The surface the binder covers is a shallow patch on a Bacillus cytochrome c domain-containing protein, built from one helix and the loops that pack around it. The helix carries the CxxCH motif through which c-type cytochromes hold their heme. The binder is a 94-residue three-helix minibinder. Every pose and every verdict below is computed from a modelled interface; nothing here is measured.

Target sequence: MNKTLNVNEVSSHELVDYGLSAEEIYKQTCIGCHGSNYEGGVGPSLYNVGFRYSEEEIVNILLNGKGSMPEGLVSEEEADSMVQYLLELDGE
Starting binder sequence: SKKLILKLIILDYVYQIIKHLSMYIEYAKEMKDKLSPEEVYLLMQNIVNMAGRYGEHRVKKNGASLEEFNKAKKKIDAKADIFIKSFVFSLFNN

Folding the sequences together gives this model.
Amino acid sequence: MNKTLNVNEVSSHELVDYGLSAEEIYKQTCIGCHGSNYEGGVGPSLYNVGFRYSEEEIVNILLNGKGSMPEGLVSEEEADSMVQYLLELDGE
Amino acid sequence: SKKLILKLIILDYVYQIIKHLSMYIEYAKEMKDKLSPEEVYLLMQNIVNMAGRYGEHRVKKNGASLEEFNKAKKKIDAKADIFIKSFVFSLFNN
């Protein structure tokens, strides 16, 4: 959420380069290949991704790509948040 | 040199769109009974956006002009949107 915060400007250090949430990044960047509900499509389903890959492996895939999945779709700063988001998809 | 790198990045952007939309088109034809026109449009536009983020990454990595990349991208995206709309119509009205 952006700053629904107080009116003003809210100090910029309080709002640290706040980018998109992991959910927003997923909706903007990932659903075309992985599905709106993580079910897969041209890319694999993301259900149970933590059983197939460790967190480090998921970070590496997000930053460097794998197969047809291009590199650089998220920044290093976004990757950890995205990993946690994916691992929390209903325990799957 | 930077101009040549930018041209290659723009060509690769087009290639990524064609590659991934082609894969999605085959998926959508197989799964059309489970997809709506609105969903197919959204997911195809999402693929274009994904290719755009990849292109931006390469522009930044190579120190090329993001402004010039975005000028080219705007034209490419307009053509992609026309194509996507035509495909969606064809898929659900054949």

On the target, the patch takes in K27 to C33 along the motif helix, the glycine-rich loop around G41 and V42, the loop from S68 to V74, and the acidic E78. The binder meets it mostly with helix 2. There, N46 reaches the backbone of the target's motif helix, M50 sits among T29, P70 and L73, R53 pairs with E78, and H57 and K61 both engage E71. Helix 1 adds H20, M23, Y24 and Y27 along the edge. This design is the first current lead.

The first variant carries two substitutions on helix 1, M to I at position 23 and Y to K at position 24. In the current lead both side chains pack on the target's V42. The double variant is predicted to bind the target far worse, and it is dropped. The model finds no placement it trusts, so there are no new contacts to read. Lysine probably suits a greasy neighbour like V42 poorly, but the two changes cannot be separated.

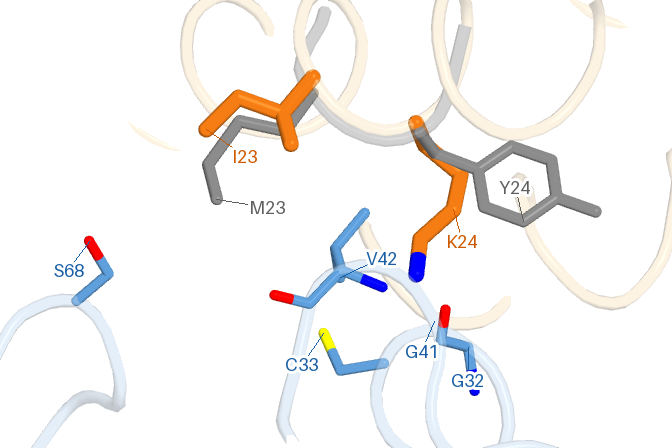
M to I at position 23 and Y to K at position 24, old side chains gray and new ones orange, laid onto the earlier design's pose with target residues including G41 and V42 in blue. Dashes in these pictures mark polar contacts in a single prediction; the text goes by what most predictions agree on, which may be fewer bonds.

Next is Q to F at position 16, also on helix 1, where the glutamine only grazes the target's P70. Given this substitution, the variant is expected to fall short of the current lead, which stays in place. The phenylalanine does pack on P70, and the binder's M50 now reaches the target's C33. The contacts look richer, so they do not explain the loss.

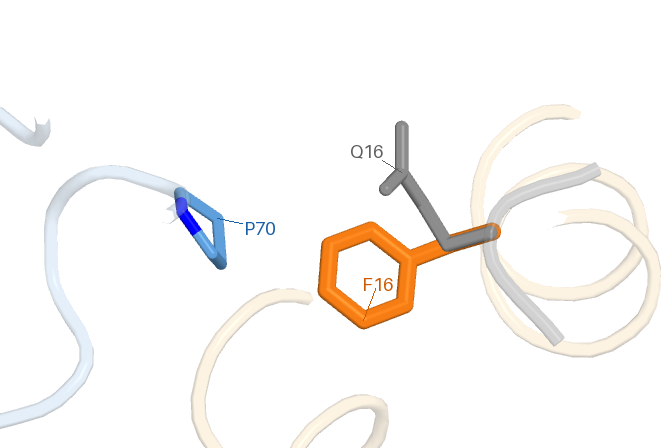
Q to F at position 16, shown with the target's P70.

Two substitutions on helix 2 follow together: N to S at position 46 and G to S at position 52. N46 hydrogen-bonds to the target backbone at K27, Q28, C30, I31 and G32 and packs on T29, I31 and G32; G52 has no lasting contact. Annotation for the binder: the pair is predicted to make it bind the target better, and the double variant becomes the current lead. S46 keeps a smaller set of contacts, packing on T29 and I31 and bonding to the backbone of G32, while the binder's R53 gains a hydrogen bond to T29. Serine is less flexible than glycine within a helix, so S52 may help steady it, but the gain belongs to the pair.

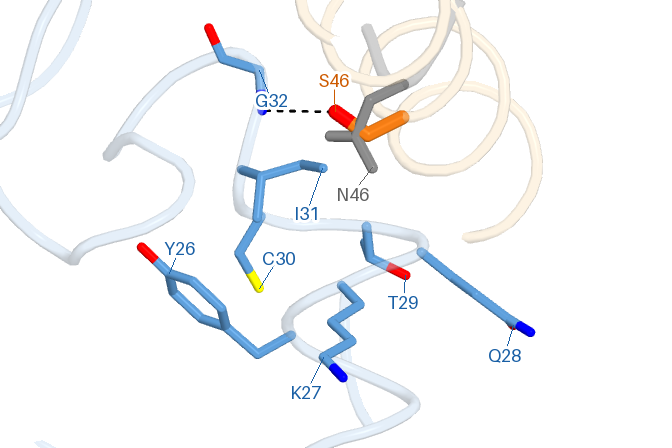
N to S at position 46, shown with target residues K27 to G32 of the motif helix.

From this lead, S to T at position 46 is paired with H to N at position 57. S46 touches T29, I31 and the backbone of G32, while H57 hydrogen-bonds to the target's E71 and packs on E71 and G72. Think of the pair as a large predicted downgrade to binding; the lead is unchanged. No reliable pose emerges. Threonine's extra methyl may crowd a close-fitting spot, but the change at 57 could equally be responsible.

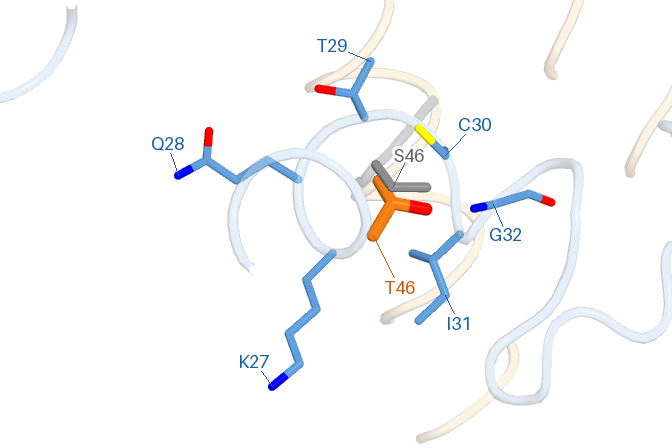
S to T at position 46, shown with target residues K27 to G32.

Now R to K at position 58, on helix 2, where the arginine makes no lasting contact with the target. The variant is predicted to bind the target better, and it becomes the current lead. K58 forms a salt bridge with the target's E71, and the binder's H20 packs on P70. Both side chains are positively charged, so charge alone is not the difference; the likelier reason is that lysine's slimmer end settles beside E71 where arginine's does not.

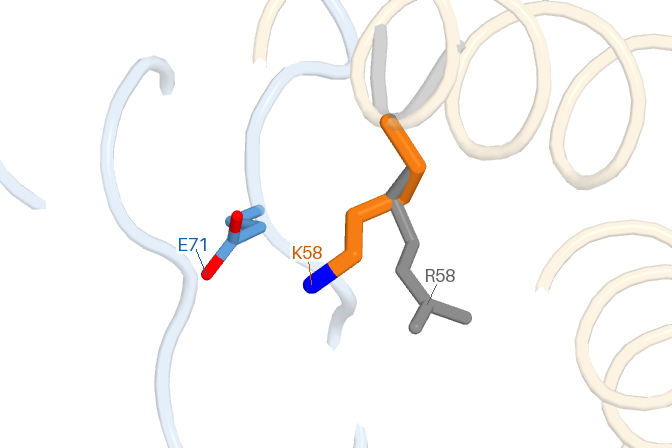
R to K at position 58, shown with the target's E71.

The same exchange, R to K, is then tried at position 53. Here R53 is busy: it packs on the target's I25, T29 and L73, hydrogen-bonds to T29 and to the backbone of L73, and forms a salt bridge with E78. Given the substitution, the variant is expected to fall short of the current lead, which stays. K53 keeps only its packing on L73. Lysine has the charge but not arginine's broad, many-handed head group, which probably explains why it cannot hold all these partners at once.

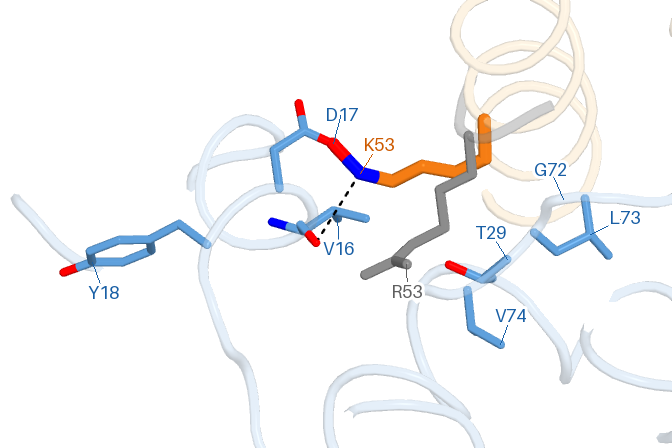
R to K at position 53, shown with target residues including T29 and L73.

The next variant joins Y to W at position 24 with H to N at position 57. Y24 packs on V42, and H57 both bonds to and packs on E71, with G72 alongside. Annotation for the binder: the pair is predicted to make it bind the target worse, so neither change is kept. W24 still packs on V42 and adds G32, including a hydrogen bond to its backbone, whereas N57 touches only G72. The lost contact with E71 is a plausible cause, though the pair leaves it unproven.

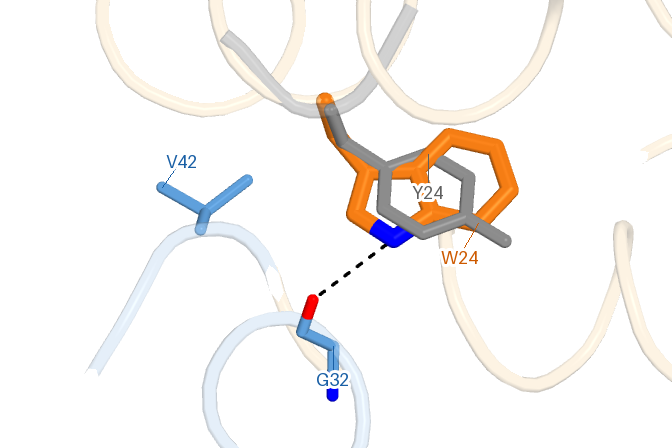
Y to W at position 24, shown with the target's G32 and V42.

Position 16 returns with Q to D. The glutamine still just brushes P70. Think of this substitution as a severe predicted downgrade to binding; the lead holds. D16 has no lasting contact of its own, and the binder's H20 loses both its hydrogen bond to the backbone of S68 and its packing on P70. An acidic side chain may disturb this edge of the interface, with the damage showing at H20.

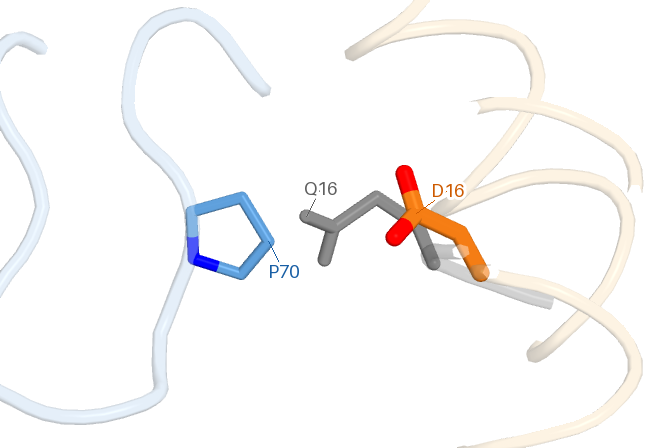
Q to D at position 16, shown with the target's P70.

At position 43 on helix 2, L becomes Y. The leucine packs on the target's I31 and G32. The variant is predicted to be level with the current lead, no gain and no loss, and the lead keeps its leucine. Y43 holds I31 and G32 and adds S36, with hydrogen bonds to both its side chain and its backbone. Those extra contacts may be offset by the cost of placing a bulky ring, a cost the contacts do not show.

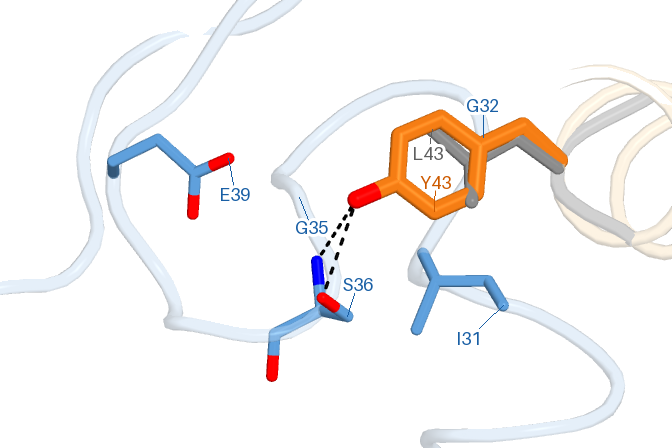
L to Y at position 43, shown with target residues including I31, G32 and S36.

Y to T at position 54 comes next. Y54 packs on P70 and E71 of the target. Given the substitution, the variant is expected to fall short of the current lead, which stays. T54 still packs on P70 and hydrogen-bonds to the backbone of E71, but the binder's H20 loses its packing on P70. The likely reason is size: threonine covers much less of this loop than an aromatic ring does.

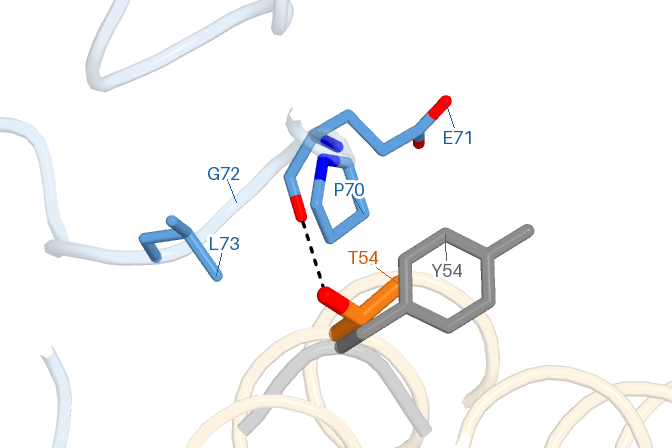
Y to T at position 54, shown with target residues including P70 and E71.

The lysine at position 58 is then changed, K to P. In the lead it forms a salt bridge with E71. Annotation for the binder: this substitution is predicted to make it bind the target far worse, and it is set aside. The model offers no dependable pose. Proline carries no charge for E71 and tends to break helices, so the damage probably goes beyond one lost contact.

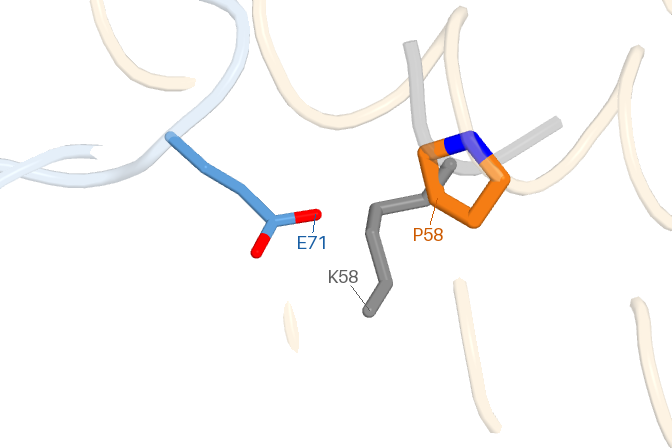
K to P at position 58, laid onto the earlier design's pose and shown with the target's E71.

Two helix 2 substitutions arrive together, Q to R at position 45 and M to F at position 50. Q45 comes only fleetingly near the target's Q28, while M50 packs on T29, P70 and L73. Think of the pair as a large predicted downgrade to binding; the lead is untouched. F50 touches the same three residues, R45 finds no lasting partner, and H20 loses its hydrogen bond to the backbone of S68. A rigid ring may fit the M50 pocket less well than a flexible methionine, but the two changes remain entangled.

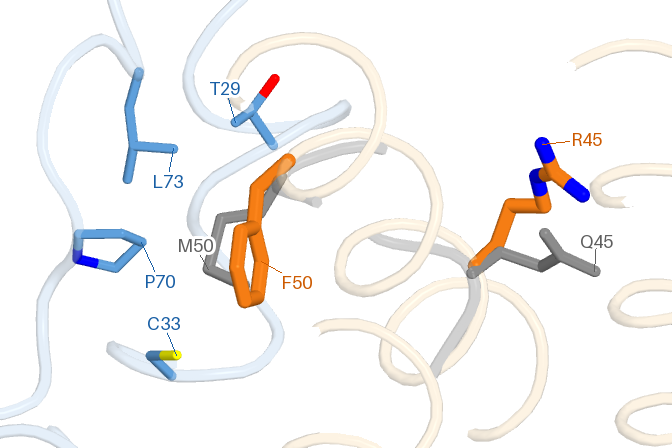
Q to R at position 45 and M to F at position 50, shown with target residues including T29, P70 and L73.

Position 54 is tried again, this time Y to Q, starting from the same packing on P70 and E71. The variant is predicted to bind the target far worse, and it is dropped. No trustworthy pose is found. Glutamine is polar and has no ring, so it probably makes a poor substitute against P70.

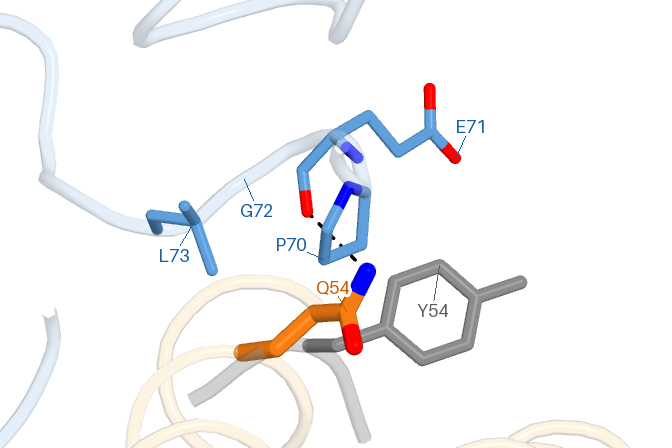
Y to Q at position 54, shown with target residues including P70 and E71.

M to E at position 50 puts an acid where the methionine packs on T29, P70 and L73. Given the substitution, the variant is expected to fall far short of the current lead, which stays. Again the model cannot settle the complex. A charged side chain is likely to be costly among largely nonpolar neighbours.

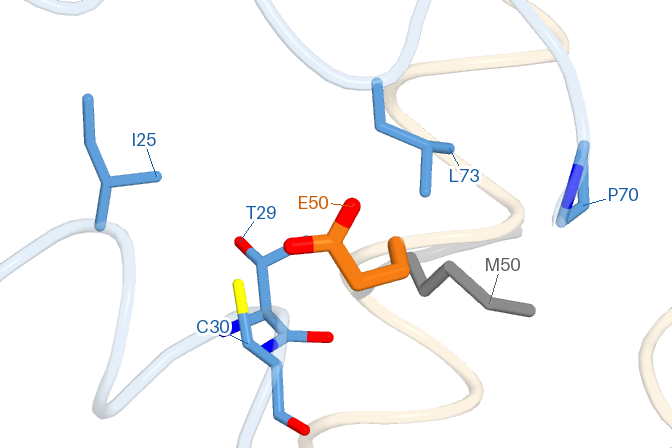
M to E at position 50, laid onto the earlier design's pose and shown with target residues including T29, P70 and L73.

At position 49, N becomes Q. N49 packs on the target's Q28 and hydrogen-bonds to its backbone. Annotation for the binder: the substitution is predicted to make it bind the target worse, and asparagine is kept. Q49 still packs on Q28 but loses the hydrogen bond. The binder's S46 picks up bonds to the backbone of Q28, T29 and C30 while giving up its packing on T29. The longer side chain probably shifts the local fit, and the new bonds do not make up for it.

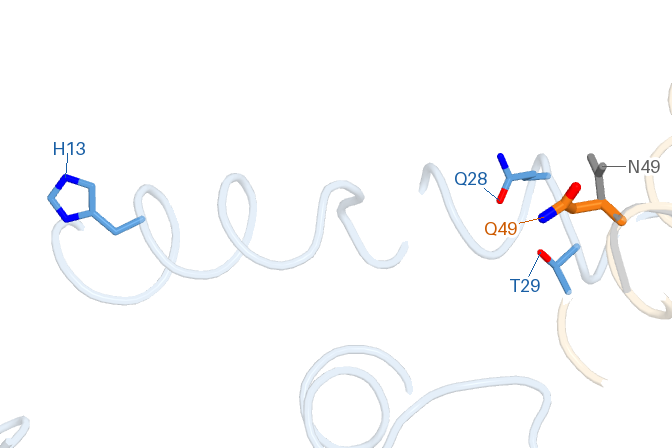
N to Q at position 49, shown with target residues including Q28 and T29.

Position 43 comes up again, now L to Q, with the leucine packing on I31 and G32. Think of this substitution as a predicted upgrade to binding; the variant becomes the current lead. Q43 keeps I31 and G32 and adds a hydrogen bond to the target's S36. A polar end on a slim side chain may gain S36 without the bulk that tyrosine brings.

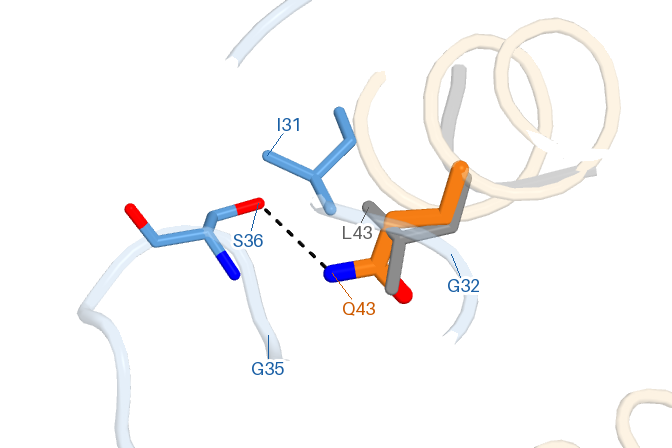
L to Q at position 43, shown with target residues including I31, G32 and S36.

From this lead, S to I at position 46 is combined with K to N at position 61. S46 packs on T29 and I31 and bonds to the backbone of G32; K61 forms a salt bridge with E71. The double variant is predicted to bind the target far worse, and it is dropped. No convincing pose results. Isoleucine cannot make the side-chain hydrogen bond and asparagine has no charge, so either change could hurt.

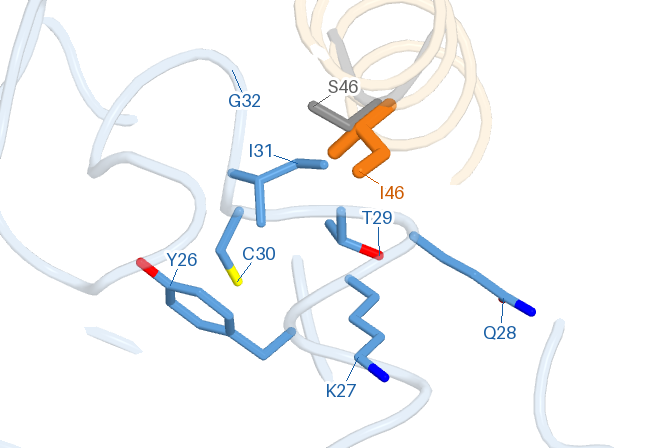
S to I at position 46, laid onto the earlier design's pose and shown with target residues K27 to G32.

L to Y at position 66 moves to helix 3, where the leucine makes no lasting contact with the target. Given the substitution, the variant is expected to equal the current lead, which stays as it is. Y66 makes no lasting contact either, which fits a position outside the working interface.

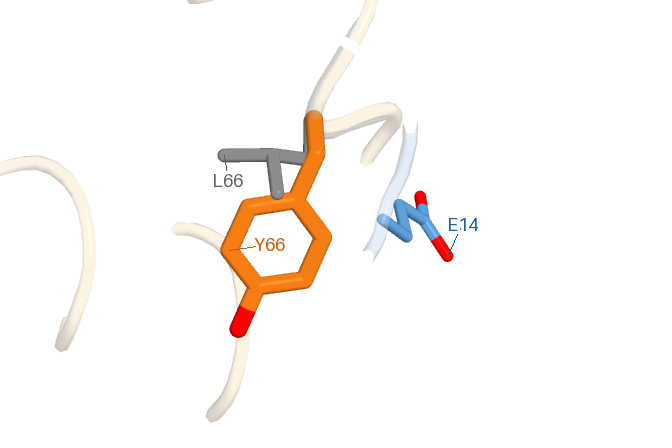
L to Y at position 66, the old binder laid onto the new pose, shown with the target's E14.

Last comes M to I at position 50, where the methionine again packs on T29, P70 and L73. Annotation for the binder: this substitution is predicted to make it bind the target far worse, and methionine stays. I50 touches the same three residues, but H20 loses both S68 and P70, and R53 no longer packs on T29. Isoleucine is stiffer and branches close to the backbone, so it may fill the spot only by disturbing its neighbours.

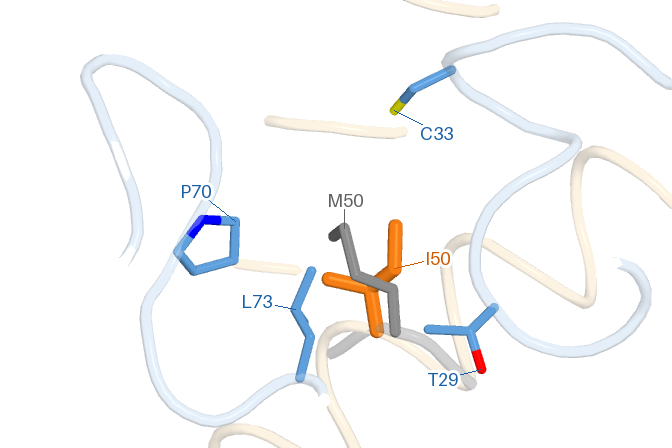
M to I at position 50, shown with target residues including T29, P70 and L73.

The overall best is therefore the lead carrying Q43, S46, S52 and K58, predicted to bind far better than the starting design.

Final binder sequence: SKKLILKLIILDYVYQIIKHLSMYIEYAKEMKDKLSPEEVYLQMQSIVNMASRYGEHKVKKNGASLEEFNKAKKKIDAKADIFIKSFVFSLFNN

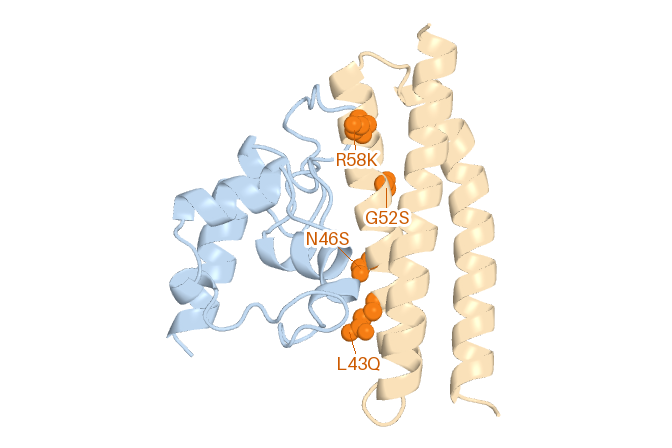
The whole final complex, target pale blue and binder pale orange, with the side chains that differ from the start as orange spheres.

What the predictions favor on this target is a helix 2 with a different job at each turn. Position 50 carries the centre and wants methionine: glutamate and isoleucine each fail badly alone, and phenylalanine fails in company with a change at 45. Position 54 wants the tyrosine ring against P70 and E71, since threonine and glutamine both lose ground. Position 53 wants arginine, whose several contacts with T29, L73 and E78 lysine does not reproduce.

Beside the motif helix, small and polar works best. Serine at 46 belongs to an improved pair, while threonine and isoleucine there appear only in losing pairs, so bulk is suspect rather than condemned. Asparagine at 49 is favored over the longer glutamine. At 43, a side chain that keeps I31 and G32 and also reaches S36 can help, and glutamine does this better than tyrosine.

The target's acidic E71 calls for positive charge. Lysine at 58 is favored over arginine and far over proline; lysine at 61 and histidine at 57 also engage E71, though their replacements were tested only alongside other changes. On helix 1, position 16 is best left as glutamine, and an aromatic at 24 suits V42, with the evidence there again coming from pairs. What to avoid is acid at positions 16 and 50, proline within helix 2, and the assumption that more contacts mean a better binder: phenylalanine at 16 gained contacts and was still predicted to lose.